Student: The target is the probable chemoreceptor glutamine deamidase CheD from Alphaproteobacteria.

Target sequence: MIPQTMATVPGAPQRVYLMPGTLFCSAEPTVVTTVLGSCVSVCLWHPVRRVAGINHFLLPTGERSLRYGDIAIPALVDEMLRLGCHIGGIEAKVFGGAAVLRGERSAQDVGSKNIKIAVGELARNGIPVVAQRTGGHSGLSLRFLTATGDVLVRSVA

Starting minibinder: QIYSAKNFELEAGGWYISFNVIAARDSDGPVEAEARLDDDKLRVKFRFYDKDGKLIAEEEKTYDL

Predicted structure:
């Protein structure tokens, strides 16, 4: 039996699963995957430097941790700068923030608040949002191809 | 050398795809894109033109869906 018959491909990008409340930032080509309900991921890409970063935050504000968007987004930007990026070259894509939990009905729902904090923090840094798939009532499976800045999402239950 | 990227989007096979095409410095004309979905593979072909309508580059992206 050969349960994993996958041959090692020289130069194949590394793969990372991004846990909630964490971030990833690298100049190495990577396929980053994560799953979003009311949580939001911000994907940053610097086309010239080929540096990319992504977070996955759960709540808009609260404590000083990466679980909170008002901390996680500035921290992600700082990681991009640490790797040699200038803000003027960074582009953002924003995903998630669904109203998937029963009981969430208003502008006060967690998903909507997470989207608002993401857009607001990016605007404060002068970082354009060039693609966005947010809100709705379905979670998302997300795949970030850091070499090109491409993002693929599919609704999940 | 590539100094900027243009973002495009498409939906195919239940996927939303936000993808970037890195344009060469002198590709200041139109961009054409053709997408083909074969089973679980999406192939997108791009053609880049200058302002005079001359084809200057082609690029293909493949996604395993």
């Amino acid at each position: 039996m050969i349960p994993q018959t996958m041959a090692t491909v020289p130069g194949a990008p590394q793969r990372v699963y991004l846990m909630p409340g964490t971030l990833f930032c690298s100049a190495e080509p990577t396929v980053v995957t994560t799953v979003l309900g009311s949580c939001v991921s911000v994907c940053l890409w610097h086309p010239v430097r080929r540096v990319a970063g992504i977070n996955h935050f759960l709540l808009p504000t609260g404590e000083r941790s990466l679980r909170y968007g008002d901390i996680a987004i500035p921290a992600l930007v700082d990681e991009m700068l640490r790797l040699g990026c200038h803000i003027g070259g960074i582009e953002a894509k924003v995903f998630g923030g669904a109203a998937v939990l029963r009981g969430e009905r208003s502008a006060q729902d967690v998903g909507s608040k997470n989207i608002k904090i993401a857009v607001g923090e990016l605007a404060r840094n002068g970082i354009p949002v060039v693609a966005q798939r947010t809100g709705g009532h379905s979670g998302l499976s997300l795949r970030f191809l850091t070499a090109t800045g491409d993002v693929l999402v599919r609704s999940v239950a | 050398q590539i100094y900027s990227a243009k973002n495009f989007e498409l939906e195919a096979g239940g996927w939303y795809i936000s993808f970037n095409v890195i344009a060469a410095r002198d590709s200041d004309g139109p961009v054409e894109a053709e997408a083909r979905l074969d089973d679980d593979k999406l192939r997108v072909k791009f053609r880049f033109y200058d302002k005079d309508g001359k084809l200057i580059a082609e690029e293909e992206k493949t996604y395993d869906l």

Tutor: All structures and binding effects here are computed predictions, with no experimental measurements behind them.

Student: Briefly, what does the binder mutation Phe19→Glu do to binding?

Tutor: It is predicted to impair it. Phe19, on the binder's second strand, lies against the target's Asp150. Glutamate puts a negative charge beside that aspartate, so repulsion is a likely cause. The binder's Ile22 also loses contact with the target's Trp45. The starting design remains the parent, the one we mutate next.

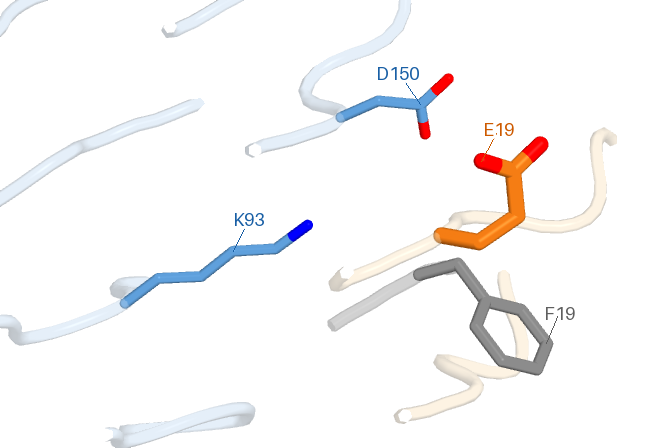
Phe19→Glu near the target's Lys93 and Asp150, with the old side chain gray, the new one orange and target residues blue. In every panel, a dashed line is a polar contact in that particular model; the text goes by what most predictions agree on, which may be fewer bonds.

Student: How does predicted affinity change with Tyr16→Thr and Pro30→Glu together?

Tutor: It falls sharply. In the parent, Tyr16 on the second strand rests against the target's Phe95, Arg133 and Val153, and makes a backbone hydrogen bond with Val153. Pro30, on the third strand, has no consistent target contact. The variant cannot be placed on the target reliably. Losing the aromatic ring may matter, but this round cannot separate the mutations. Both are dropped.

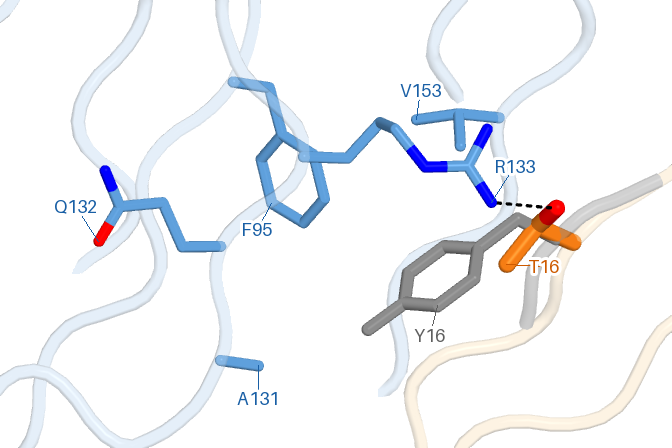
Tyr16→Thr with the target's Phe95, Arg133 and Val153.

Student: Is Phe19→Ala likely to make the binder stickier?

Tutor: Yes, likely stickier. Alanine only grazes the target's Lys93 and Asp150. The binder's Asn20 gains a hydrogen bond to the target's Lys93, and its Leu65 backbone gains one to the target's Arg143, although Asn20 and Ile22 lose contact with the target's Trp45. A small, neutral residue may let the strand settle better beside Asp150 than a ring or an acid does. This becomes the parent.

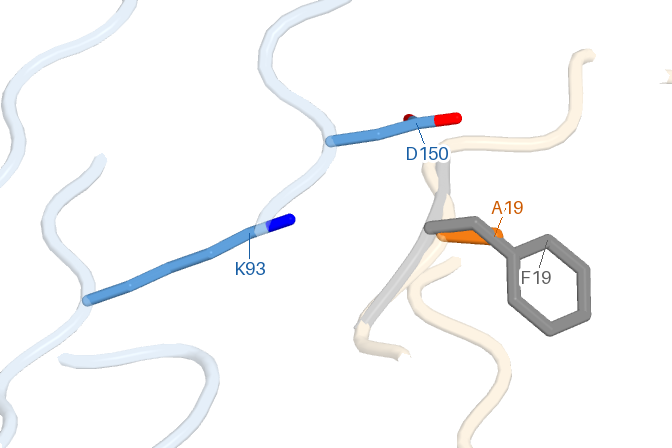
Phe19→Ala beside the target's Lys93 and Asp150.

Student: What about Glu11→Tyr, Gly14→Met and Asn20→Phe?

Tutor: They are predicted to impair binding severely. In the parent, Glu11 on the first strand forms a salt bridge with the target's Arg133, and Gly14 in a loop brushes the target's Arg154. Asn20 hydrogen-bonds to the target's Lys93 and the backbone of Thr148 and Gly149, while its own backbone bonds to Asp150. Phenylalanine's side chain cannot make such bonds, but the variant has no dependable bound structure, and blame cannot be assigned. The parent stays.

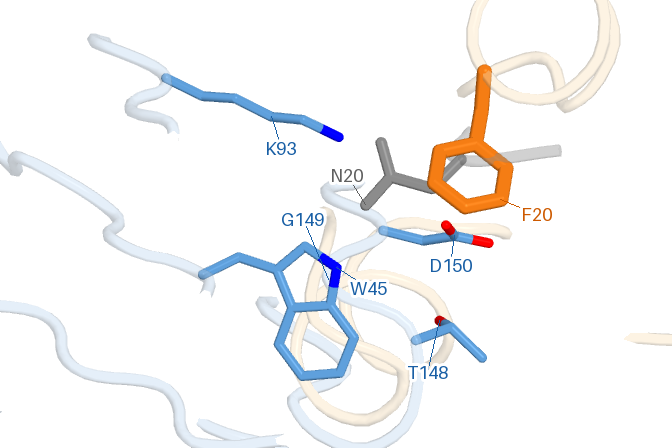
Asn20→Phe laid onto the parent's pose, with the target's Trp45, Lys93, Thr148, Gly149 and Asp150.

Student: Describe the effect of Ala5→Thr on predicted affinity.

Tutor: It holds about steady. Ala5, on the first strand, makes no lasting contact in this parent, while threonine reaches the target's Trp45 and Pro47. Meanwhile the binder's Asn7 loses its hydrogen bond to the backbone of the target's Val130, so gain and loss may cancel. The mutation is not kept.

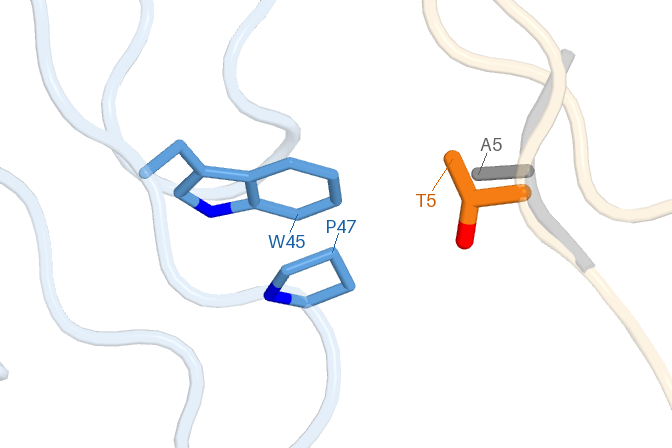
Ala5→Thr next to the target's Trp45 and Pro47.

Student: Would Glu11→Gln make it stickier?

Tutor: No, likely about unchanged. The salt bridge to the target's Arg133 gives way to a glancing contact. Glutamine is similar in size but uncharged, which suggests this charge pair adds little, as is common for salt bridges exposed to water. We keep Glu11.

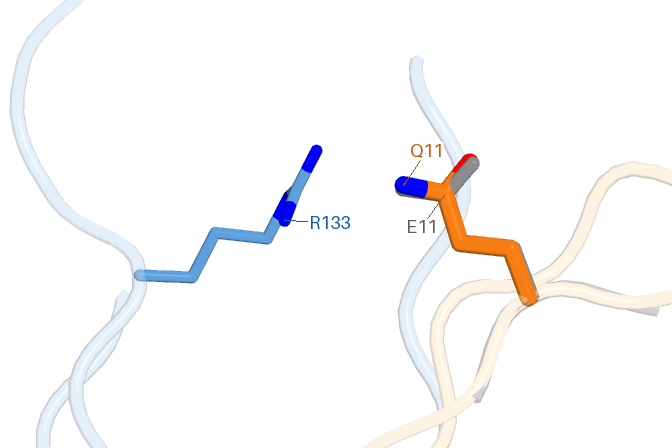
Glu11→Gln and the target's Arg133.

Student: In short, Asn7→Thr with Asn20→Thr?

Tutor: The pair is predicted to improve binding. Thr7 rests against the target's Val130 where asparagine bonded to its backbone. Thr20 gives up the bonds to the target's Thr148 and Gly149, keeps those to Lys93 and Asp150, and adds contact with Trp45. Threonine favors strands and offers both a methyl and a hydroxyl, which may suit this mixed surface.

The binder's Glu9 also engages the target's Ala131 and Gln132, while its Trp15 and Leu65 lose the target's Arg143. Neither mutation can take sole credit, and both go into the new parent.

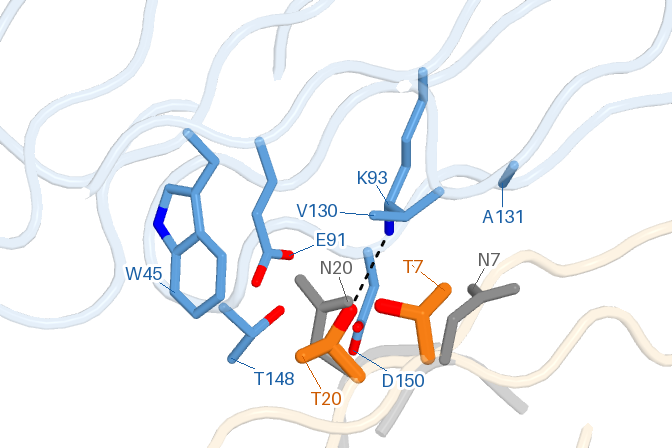
Asn7→Thr and Asn20→Thr with the target's Trp45, Lys93, Val130 and Asp150.

Student: Where does predicted affinity go with Glu11→Lys, Tyr16→Arg and Ala19→Glu?

Tutor: Far down, and no trustworthy complex emerges. In the parent, Glu11 and Tyr16 both meet the target's Arg133, and Ala19 lies by the target's Asp150. The mutations would put positive charges near the arginine and a negative one near the aspartate. Repulsion is plausible, though each mutation's share is unknown. None is retained.

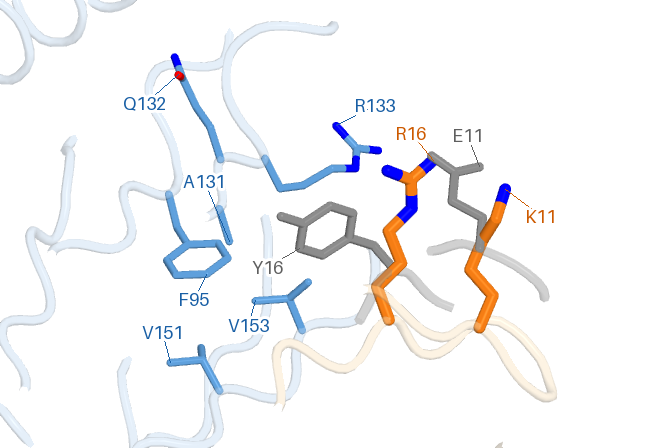
Tyr16→Arg and Glu11→Lys around the target's Phe95, Arg133 and Val153.

Student: Are Ala5→Thr, Arg25→Ala and Pro30→Glu likely to make it stickier?

Tutor: Yes, likely so. In this parent Ala5 touches the target's Pro47. Threonine keeps that contact and reaches the target's Glu91, with a hydrogen bond. Binder positions 25, in a loop, and 30 have no regular target contact before or after, and Glu9 lets go of the target's Ala131 and Gln132.

The new bond is a tempting explanation, but Ala5→Thr alone was neutral in an earlier parent, and the other mutations could act through the binder's fold. All three are carried forward.

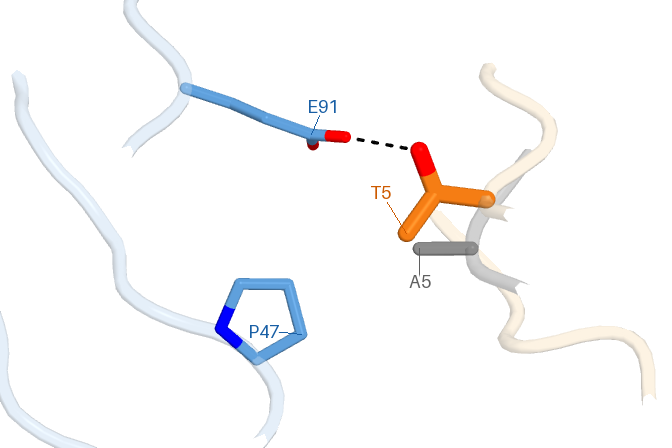
Ala5→Thr with the target's Pro47 and Glu91.

Student: Briefly, Thr5→Ala plus Ala19→Phe?

Tutor: They are predicted to impair binding greatly. Ala5 loses threonine's hold on the target's Pro47 and Glu91, and Phe19 again presses against the target's Asp150. The binder sits differently, and its Thr20 leaves the target's Trp45. This fits the earlier preference for alanine at 19, although either reversal may contribute. The parent is unchanged.

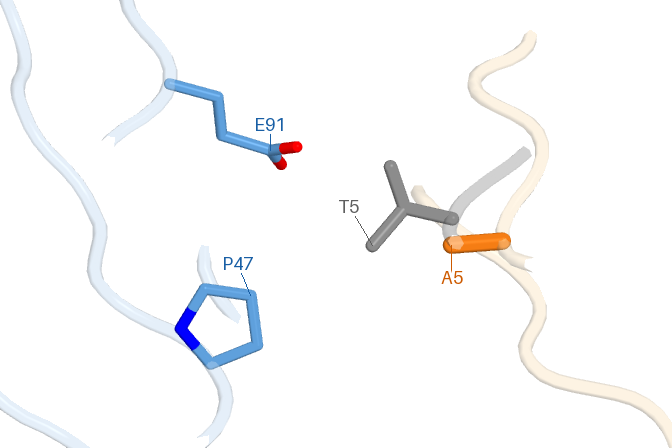
Thr5→Ala near the target's Pro47 and Glu91.

Student: How does predicted affinity respond to Tyr16→Thr alone?

Tutor: It falls. Threonine keeps the backbone bond and contact with the target's Val153 and hydrogen-bonds to Arg133, but no longer reaches Phe95. The binder's Glu11 loses its salt bridge, while its Leu65 regains the bond to the target's Arg143. Since removing that salt bridge cost little earlier, the missing ring, with its broad coverage of the target, is the likelier cause. Tyr16 stays.

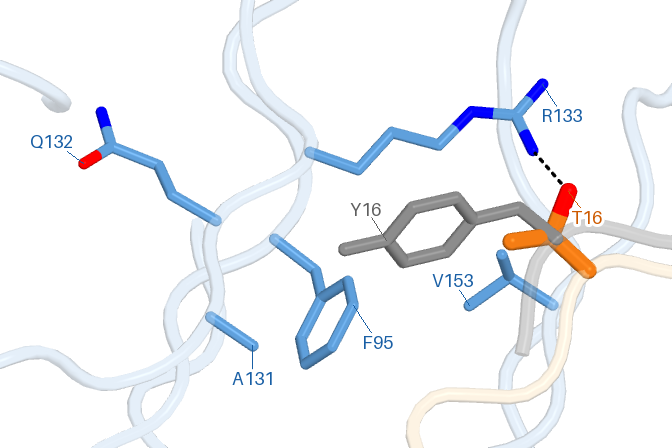
Tyr16→Thr against the target's Phe95, Arg133 and Val153.

Student: Should Thr7→Pro with Ile17→Val make it stickier?

Tutor: No, likely less sticky. Pro7 still meets the target's Val130 and adds Lys93, and Val17 on the second strand touches the target's Leu152 as isoleucine did. The binder's Glu9 and Leu65 even gain contacts, so the contacts don't explain the decline. Proline lacks a backbone NH and may disturb the first strand, or the smaller valine may cover Leu152 less well. Neither is kept.

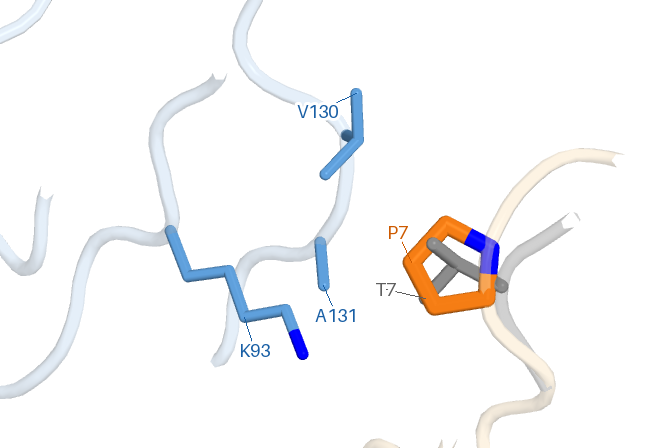
Thr7→Pro with the target's Lys93, Val130 and Ala131.

Student: And the effect of Gly14→Trp on binding?

Tutor: It is predicted to impair it. Glycine just skims the target's Val153 and Arg154, whereas tryptophan lies against Arg154, and the binder's Glu9 regains the target's Ala131 and Gln132. The cost may lie within the binder, since loops often need backbone angles that glycine adopts most easily. We keep Gly14.

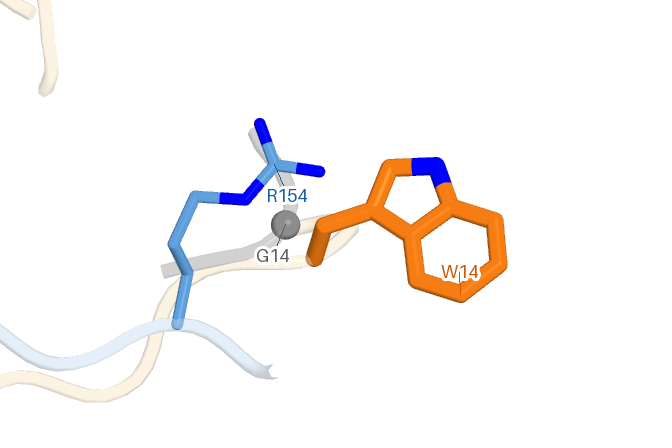
Gly14→Trp beside the target's Arg154.

Student: Describe the change in predicted affinity from Tyr3→Ile and Ile22→Leu.

Tutor: It stays roughly level. On the first strand, Ile3 loses tyrosine's contact with the target's Val48. On the second, Leu22 keeps the target's Trp45 but loses Pro47. Elsewhere the binder's Glu9 engages the target's Ala131 and Gln132, and its Gly13 backbone bonds to the target's Arg154. Either the lost contacts are minor or the gains offset them. The parent stands.

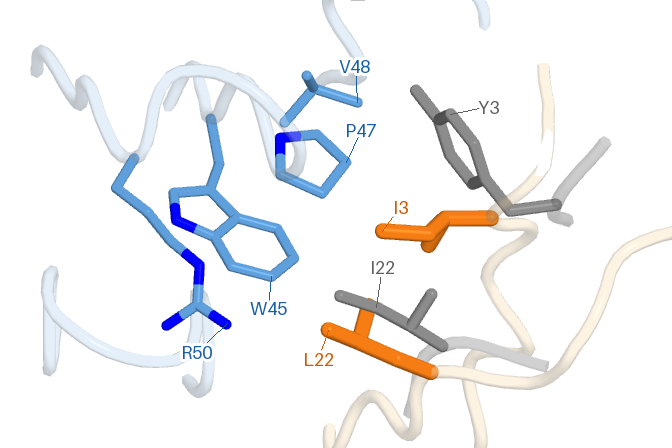
Ile22→Leu and Tyr3→Ile with the target's Trp45, Pro47 and Val48.

Student: Is it likely stickier with Gln1→Met and Thr7→Ile?

Tutor: No, likely less so. Gln1, at the binder's tip, only brushes the target's Val48, and methionine makes no persistent contact. Ile7 touches the target's Val130 and Lys93, while the binder's Glu9 and Gly13 pick up contacts. Like proline, isoleucine brings a nonpolar group up to that lysine, which may be unfavorable, but neither was tried alone. Both mutations are discarded.

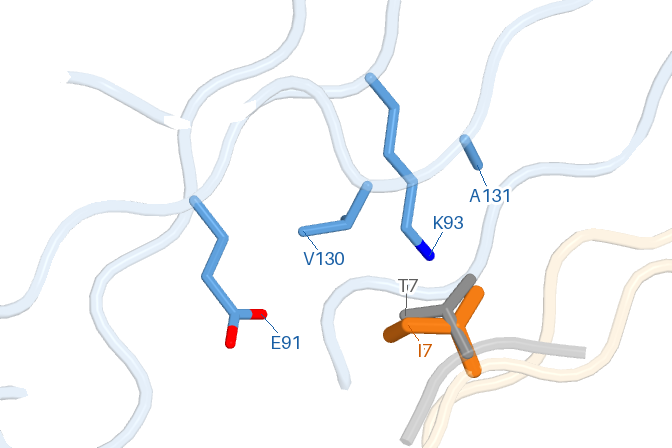
Thr7→Ile near the target's Glu91, Lys93 and Val130.

Student: Ser18→Trp?

Tutor: It is predicted to impair binding. Ser18, midway along the second strand, hydrogen-bonds to the target's Lys93 through both side chain and backbone, and pairs with the backbone of Val151. Tryptophan keeps that pairing and spreads across the target's Lys93, Phe95, Ala131, Arg133, Val151 and Val153, but loses the bonds to the lysine.

The binder repositions: Tyr16 loses its packing with the target's Phe95 and Val153, and Glu11 its salt bridge, though Leu65 bonds to the target's Arg143. The bulky ring seems to compete for the surface Tyr16 already covers. Ser18 stays.

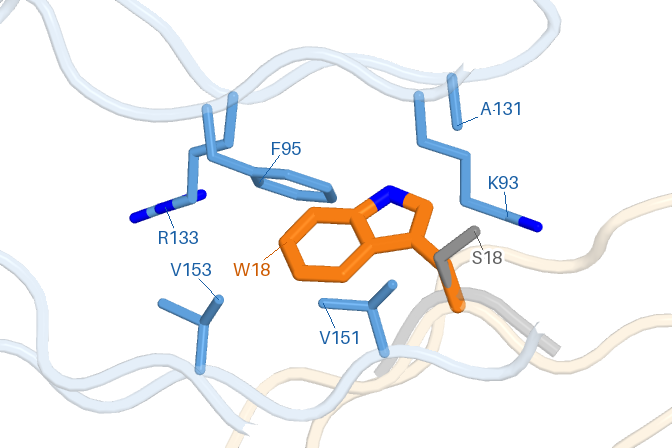
Ser18→Trp among the target's Lys93, Phe95, Arg133, Val151 and Val153.

Student: What happens to predicted affinity with Tyr16→Val and Thr20→Gln?

Tutor: It drops steeply. Val16 keeps the target's Arg133 and Val153 but loses Phe95. Gln20 retains threonine's contacts and adds a hydrogen bond to the target's Glu91, while the binder's Thr5 loses its packing there. The binder's Glu9 gains a salt bridge to the target's Arg133, and its Leu65 a bond to the target's Arg143. Losing the ring again is a plausible cause, but glutamine may share the blame. Neither is adopted.

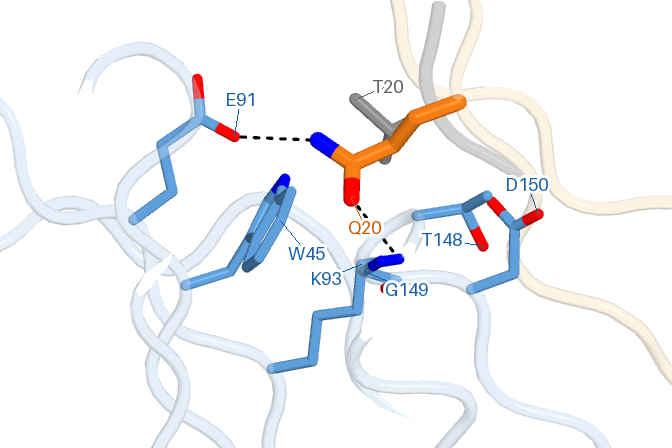
Thr20→Gln with the target's Trp45, Glu91, Lys93 and Asp150.

Student: Which design is best overall?

Tutor: The parent from round nine, predicted to bind far better than the start. It carries Ala5→Thr, Asn7→Thr, Phe19→Ala, Asn20→Thr, Arg25→Ala and Pro30→Glu, and its interface is modelled with confidence.

Final sequence: QIYSTKTFELEAGGWYISATVIAAADSDGEVEAEARLDDDKLRVKFRFYDKDGKLIAEEEKTYDL

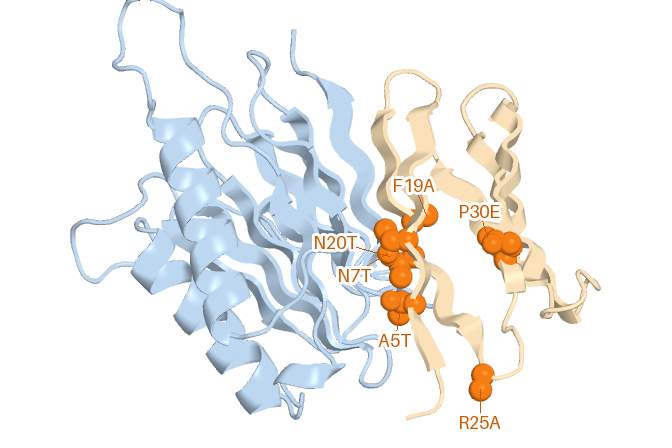
The final complex, with the target pale blue, the binder pale orange and side chains that differ from the start as orange spheres.

Student: So what does this target want from a binder?

Tutor: The predictions favor a binder strand that pairs its backbone with the target's Val151 and Val153. Along it, they favor an aromatic residue at 16 over the target's Phe95 and Arg133, a small hydrogen-bonding one at 18 for the target's Lys93, and a small neutral one at 19 beside the target's Asp150. Threonines at 5, 7 and 20 suit the mixed surface of the target's Pro47, Glu91, Val130, Trp45 and Lys93, though their gains came only in combinations.

The binder's Trp15 and Ile17 cover the target's Leu152, its Lys61 and Tyr63 engage the target's Asp150, and its Asp64 backbone bonds to the target's Arg143, but none of these was tested alone. The charge at binder position 11 appears dispensable.

The predictions disfavor an acid or a ring at 19, bulk at 18 or in place of Gly14, and loss of the ring at 16. More tentatively, they disfavor positive charges facing the target's Arg133 and proline or isoleucine at 7. Extra contacts are not enough, since several variants gain them and are still predicted to bind more weakly.